Side-chain replacements in a minibinder against a COMM domain-containing protein

The target is a COMM domain-containing protein from Spirurina, or possibly one domain of it: MKFHFVGGLDCPDWILAEMTSLSKLPVLKFKNWCSSCIECLISGRTEWNDEQLRILNADKTFDDESLKGMLAALTFILEKATKSACSARDLELEMQQLGLPAEHCKQLTKIYAMNLEELKSVLLSNFPRASSLAISSVDAKEEGTGKVYIMNMRTNNHEDVSVMLSDAKLNYLVHELSQAMDVIEPFIRNITSERH

The starting design is a helical minibinder of 86 residues: PSRPELELIEAAVEFMRLLLDPGATAQEADQAGIEMARRLRRARGLDPDISDEALMDDLLDDSFPEALKEVVPELYEAYMRVVNGQ

Here is the predicted structure of the unmutated complex.
């Protein structure tokens, strides 16, 4: 049987096997697992760390192998559906055809639909996204003999980082980052060239 | 605690017990969650006689733990540990 979520191919047998186990989760836990899989896909993380596994399996219902297999299947479904441009409606119908209970299907496809634009941006992009830092704010303070800057940043893993910089170190950092920017290098060179 | 608050505590404890019981079925846990959501509505002075589907939507809404905390704050930490892990 052909499915839209896998690009018009048959559903892999190992996915079918894990669907039985996923169907046995209480809906609230299944919802939480779906949300966690979305976060991993968006962050580009390929492995589960021990803290995440402890949280998702807090009741210790599953051994590590079973837990990882079930999470891998759920991640595969979400990733393949995104890459195959599967609609939330088609995903819901196809998960029902594979035997996922109605409320599980509803929660999976709701979470998929809510995150689909970001998933497409991450999974269909040809751009490398590793090591991105988004500057949240820069605060300047006058301290004695000079200015001190506090740069607040957020990583692509949604972690906050704060760095305190002197005026000289800030200028040095700006210079180093400007020299390392491959993606916009032609634009920078055009501007620099016009200043001659 | 009021009678509706005591009934809510009883339902919340049963829901948490079933979530932690490897022998409990997902259907048993989900029905207990629906009953807890119904009793939370009653404790908040809202109409408890809505569909099971609507109560499940309440239970699954991100605001549900805060609503529980508002009515029975002593259960909040235990609820979050059971539902989100620790």
């Amino acid at each position: 049987m052909k499915f839209h979520f896998v690009g018009g191919l048959d559903c892999p047998d190992w996915i079918l096997a894990e669907m039985t186990s996923l169907s046995k989760l209480p809906v609230l836990k299944f919802k939480n697992w779906c949300s966690s899989c979305i976060e991993c896909l968006i962050s580009g993380r390929t492995e589960w760390n021990d803290e995440q596994l402890r949280i998702l399996n807090a009741d210790k219902t599953f051994d590590d192998e079973s837990l990882k297999g079930m999470l891998a299947a759920l991640t595969f479904i979400l990733e393949k559906a995104t890459k195959s441009a599967c609609s939330a409606r088609d995903l819901e119908l196809e998960m029902q055809q594979l035997g996922l209970p109605a409320e599980h299907c509803k929660q999976l496809t709701k979470i998929y639909a809510m995150n689909l634009e970001e998933l497409k941006s991450v999974l269909l992009s040809n751009f490398p996204r590793a090591s991105s830092l988004a500057i949240s704010s820069v605060d300047a303070k006058e301290e004695g003999t000079g200015k001190v800057y506090i740069m607040n940043m957020r990583t692509n893993n949604h972690e906050d980082v704060s760095v305190m910089l002197s005026d000289a170190k800030l200028n040095y950092l700006v210079h180093e980052l400007s020299q390392a920017m491959d993606v916009i290098e032609p634009f920078i060179r055009n501007i620099t060239s016009e200043r001659h | 605690p009021s009678r509706p608050e005591l009934e809510l505590i009883e339902a919340a404890v049963e829901f948490m017990r079933l979530l932690l019981d490897p022998g409990a079925t997902a259907q048993e846990a989900d029905q207990a969650g629906i009953e807890m959501a119904r009793r939370l509505r009653r404790a908040r002075g809202l109409d408890p006689d809505i569909s099971d589907e609507a109560l499940m939507d309440d239970l699954l809404d991100d605001s549900f733990p805060e609503a529980l905390k508002e009515v029975v704050p002593e259960l909040y930490e235990a609820y979050m540990r059971v539902v989100n892990g620790q």

The site centers on target P26, V27 and L28, a nonpolar patch bordered by lysines. Binder A26, A29 and D30 gather around target P26, binder M56 and L60 meet target V27, and binder F15, L60 and V83 surround target L28. At the edges, binder D62 forms a salt bridge with target K31, and binder E53 and D57 pair with target K106.

All structures and binding changes here come from a computer model's assessment of each variant, and none is measured. Each round makes replacements in the parent sequence, meaning the best binder design up to that point.

What happens with V to Q at position 83 and N to E at position 84? Predicted affinity falls. In the parent sequence, V83 in helix 5 rests against target L28 and makes a backbone hydrogen bond to target N32, while N84 only grazes target N32 and I55. The variant cannot be placed reliably on the target, so its contacts are unknown. A longer, polar side chain may suit L28 poorly, but the added charge could also contribute. Neither replacement is kept.

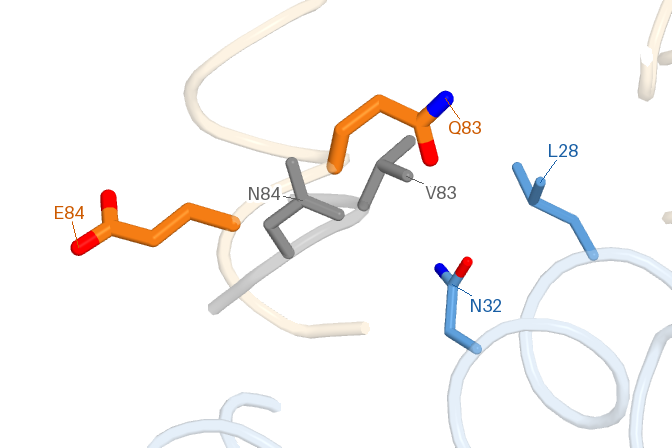
V to Q at position 83 and N to E at position 84, with old side chains in gray, new ones in orange, and target L28 and N32 in blue. Here and below, any dashes link polar atoms that lie close in one sampled model; a bond that most other predictions lack is treated as absent in the text.

How does the design fare with F to I at position 15 and M to L at position 56? This pair is predicted to be harmful. Binder F15 in helix 1 lies against target L28, and binder M56 in helix 3 reaches target V27 and E103. Both replacements stay nonpolar, yet the modelled complex becomes uncertain. The shorter, branched side chains may fail to fill the same space, though either could be responsible. The parent sequence stands.

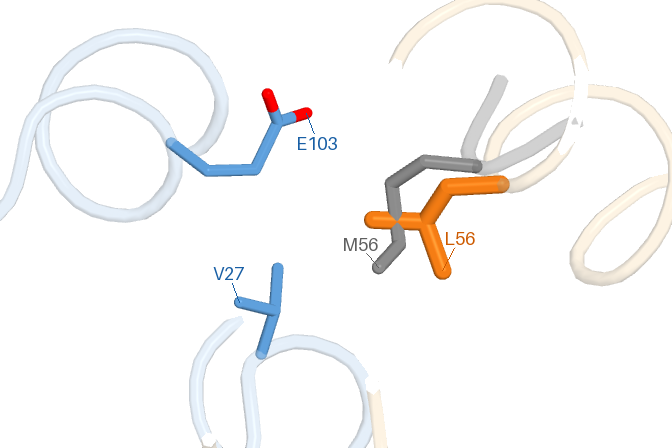
M to L at position 56, overlaid on the parent's pose, with target V27 and E103.

What follows from V to L at position 83 with G to L at position 85? These replacements are expected to hurt and are dropped. Binder V83 already touches target L28, and G85, in the loop beyond it, brushes target I55 and A58. No dependable arrangement emerges for the variant. Leucine might crowd position 83, or the loop might need the flexibility of glycine.

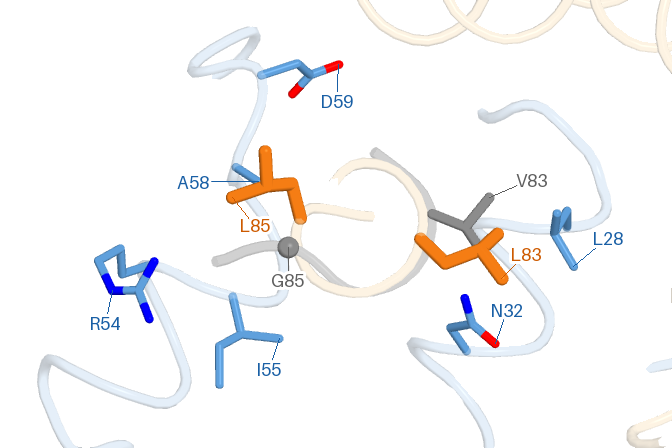
V to L at position 83 and G to L at position 85, overlaid on the parent's pose, with target residues including L28, N32, I55 and A58.

What does D to M at position 30 do on its own? It is predicted to be deleterious. From helix 2, binder D30 contacts target P26 and V27 and accepts a hydrogen bond from the V27 backbone. Methionine is a poor substitute as an acceptor, so it plausibly leaves that backbone group without a partner, although the variant's placement is too uncertain to confirm this. D30 stays.

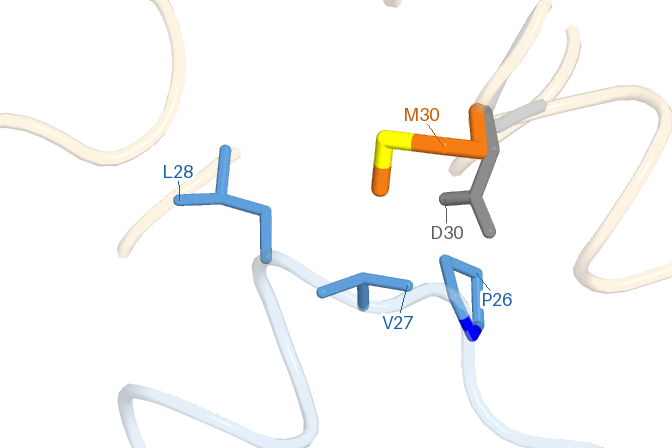
D to M at position 30, overlaid on the parent's pose, with target P26, V27 and L28.

How about L to H at position 59 and D to V at position 62? The round is expected to reduce affinity. Binder L59 in helix 3 has only a marginal contact with target L28, while loop residue D62 pairs with target K31. The new contacts cannot be read with confidence, but valine cannot form that salt bridge, and histidine brings polarity near a nonpolar patch. Either could matter, and both are discarded.

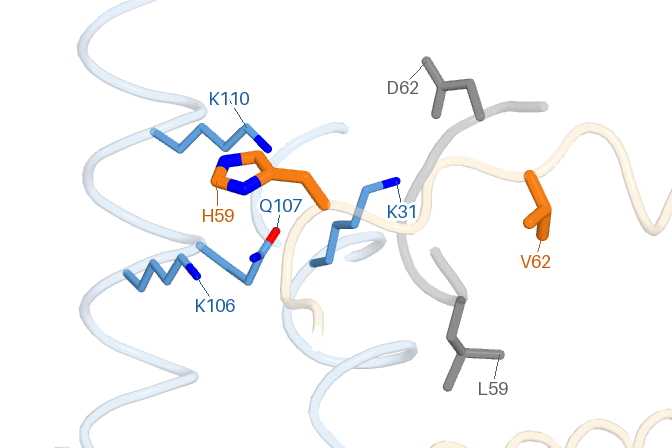
D to V at position 62 and L to H at position 59, overlaid on the parent's pose, with target K31, K106, Q107 and K110.

What is the effect of L to M at position 20 and A to V at position 29? Predicted affinity rises sharply. In helix 1, binder L20 lies against target D59, whereas M20 only skims it. In helix 2, V29 keeps the contact that alanine makes with target P26, while binder L19 loses its own contact with that proline. Valine's two extra methyl groups may cover the proline ring more snugly, but this round does not separate the two replacements. Both enter the parent sequence.

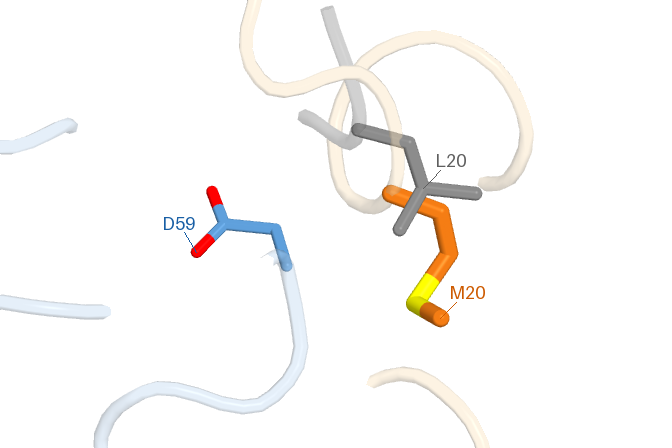
L to M at position 20, with target D59.

What does V to I at position 29 bring? Predicted affinity falls steeply. I29 still meets target P26, but binder A26 loses target L25 and binder M56 loses target V27. Binder E53 also parts from the like-charged target E103, which by itself should be favorable. One extra carbon seems enough to disturb the surrounding fit, suggesting that space beside the proline is tight. V29 is retained.

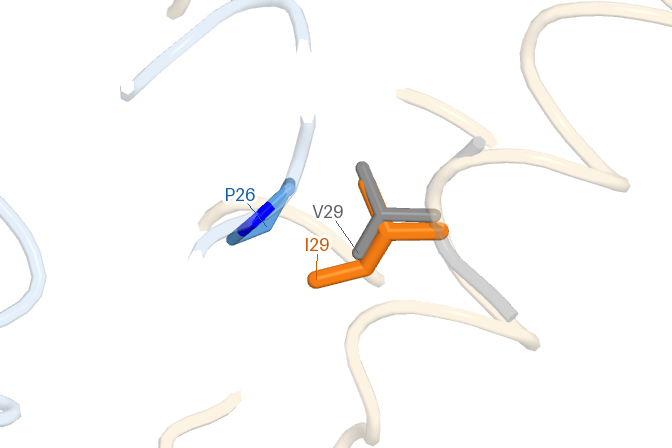
V to I at position 29, with target P26.

How does the design respond to R to Q at position 39 and V to D at position 72? The pair is predicted to be beneficial and is carried forward. Neither position 39 in helix 2 nor position 72 in a loop has a lasting contact with the target, before or after. Binder M56 loses its contact with target V27, so that contact appears dispensable. The contacts do not explain the gain.

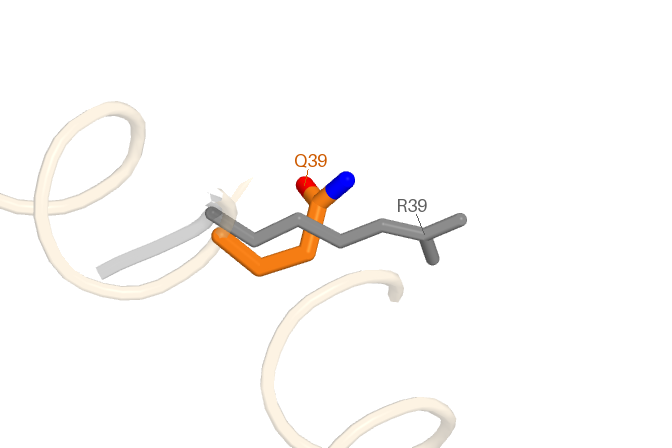
R to Q at position 39, with no target residue near enough to draw.

What comes of V to I at position 13 and F to Y at position 15? Together they are expected to enhance affinity. Both lie in helix 1, where position 13 has no consistent target contact with either side chain. Y15 keeps an aromatic ring against target L28, and binder L19 now reaches L28 too. Fuller enclosure of that leucine may account for the gain, though neither replacement is tested alone. Both join the parent sequence.

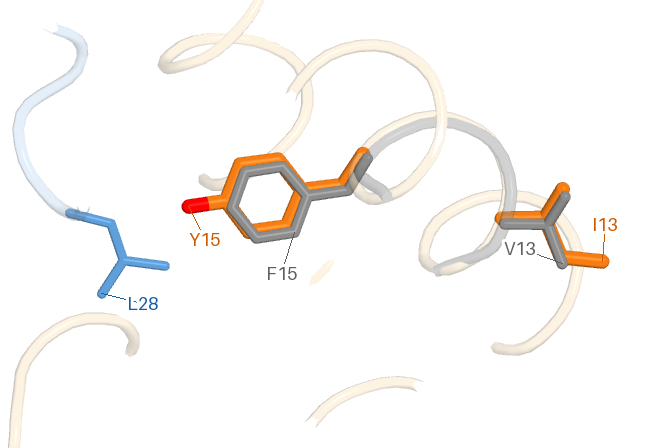
F to Y at position 15 and V to I at position 13, with target L28.

What about E to Q at position 5 and Q to R at position 31? This round is predicted to be neutral. The positions, in helices 1 and 2, make no sustained contact with the target in either version, which may be why the shift toward positive charge matters little. The parent sequence is unchanged.

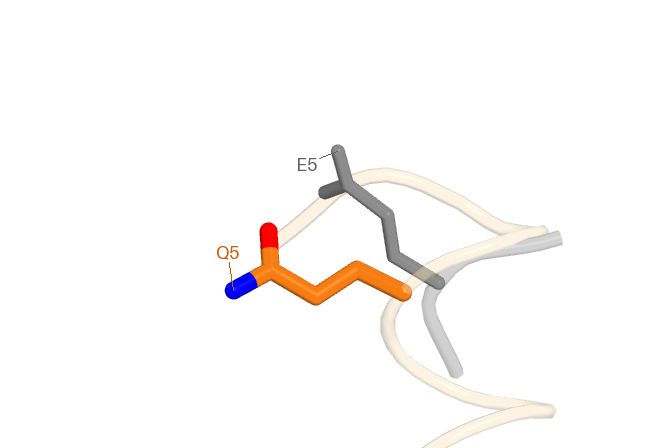
E to Q at position 5, with no target residue close enough to show.

How does V to A at position 83 turn out? It is expected to help. Alanine gives up valine's contact with target L28 but preserves the backbone hydrogen bond to target N32. A smaller side chain may let helix 5 settle more comfortably, an interpretation that also fits the setbacks in the rounds with glutamine and leucine here. A83 is carried forward.

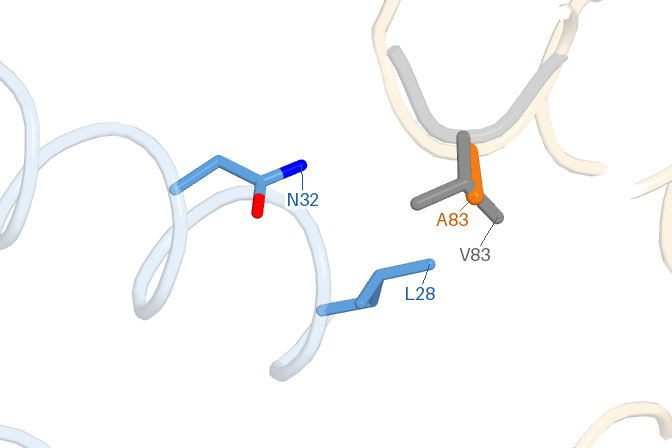
V to A at position 83, with target L28 and N32.

What results from V to M at position 29 and D to Y at position 61? The combination is predicted to be strongly deleterious. Binder V29 sits against target P26, while loop residue D61 lightly touches target K110. The variant has no trustworthy placement. Methionine may overfill the space by the proline, as isoleucine seems to, but swapping an acid for a bulky ring near a lysine could also be costly. Neither is adopted.

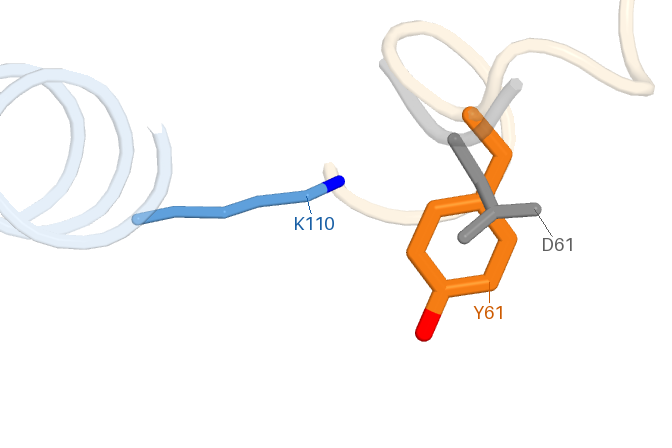
D to Y at position 61, with target K110.

Where does A to D at position 26 lead? It is expected to reduce affinity greatly. Binder A26 in helix 2 sits against target P26, and with aspartate there the model finds no convincing arrangement of the complex. A larger, charged group probably fits badly against the nonpolar ring, where it would shed water with little compensation. A26 remains.

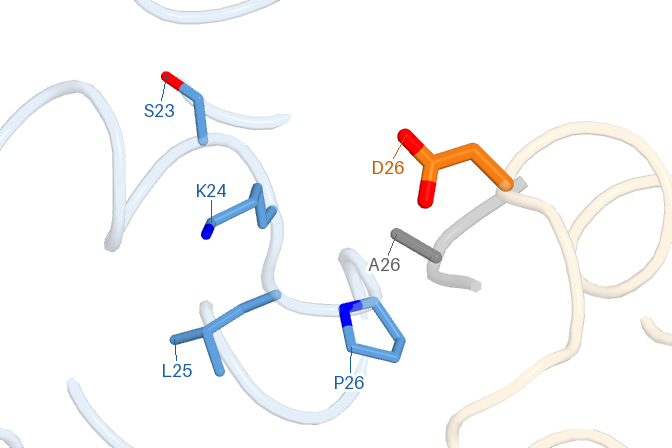
A to D at position 26, with target S23, K24, L25 and P26.

What happens with M to K at position 20 and A to K at position 83? Predicted affinity falls. In the current parent sequence, M20 leans on target A58, whereas K20 only grazes target D59 and forms no salt bridge with it. K83 keeps the backbone hydrogen bond to target N32 and restores contact with target L28. The cost may come from lost nonpolar contact at position 20, or from bulk and charge at position 83. Both replacements are set aside.

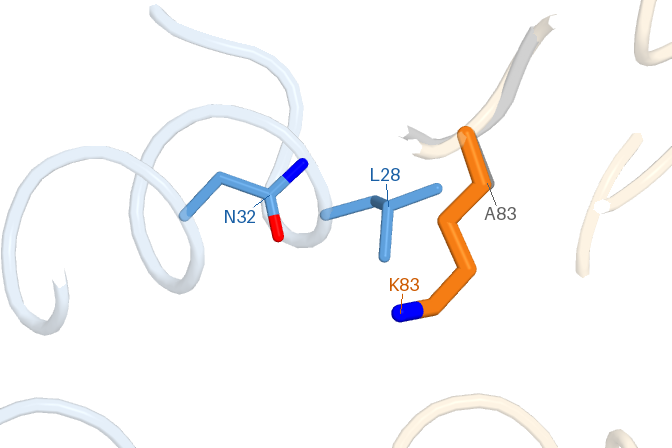
A to K at position 83, with target L28 and N32.

What does D to E at position 21 change? It is predicted to be harmless but brings no clear gain, so D21 stays. Either acid at this loop position has only a glancing contact with target D59, and lengthening the side chain appears to alter little.

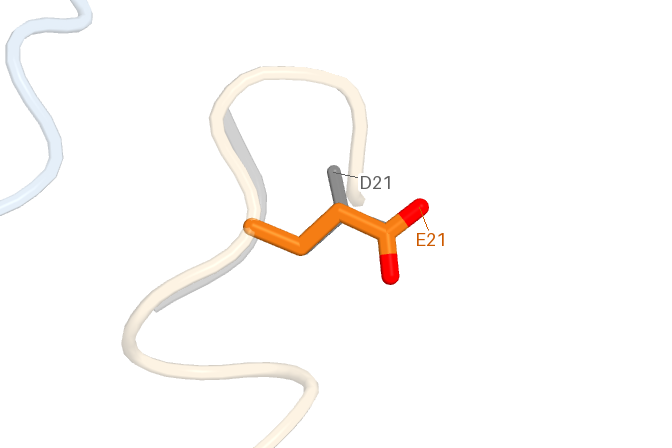
D to E at position 21, with no target residue near enough to appear.

The best design overall carries V to I at position 13, F to Y at position 15, L to M at position 20, A to V at position 29, R to Q at position 39, V to D at position 72 and V to A at position 83. Its interface is confidently modelled, and its predicted affinity is far above that of the starting design.

Its sequence is: PSRPELELIEAAIEYMRLLMDPGATAQEVDQAGIEMARQLRRARGLDPDISDEALMDDLLDDSFPEALKEVDPELYEAYMRVANGQ

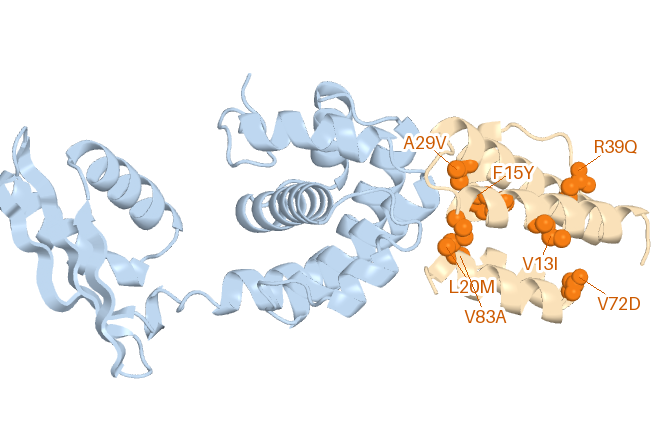
The whole final complex, with the target in pale blue, the binder in pale orange and the side chains that differ from the start as orange spheres.

The predictions favor a binder that fits closely around target P26, V27 and L28. In helix 2, that means a small alanine at position 26, valine at position 29, and aspartate at position 30 to hydrogen-bond with the target V27 backbone. Binder Y15, L19 and L60 supply aromatic and aliphatic cover for target L28, while alanine is preferred at position 83, where a backbone hydrogen bond reaches target N32. Around this core, binder M20, P22 and M56 touch target A58, T61 and E103 respectively, and acids at binder positions 53, 57 and 62 pair with target K106 and K31, although their individual contributions are untested.

The predictions most clearly disfavor aspartate at binder position 26, a side chain larger than valine at position 29, and methionine in place of D30. Paired replacements suggest, less firmly, avoiding bulk at position 83, lysine at position 20, and loss of the ring at position 15 or the acid at position 62.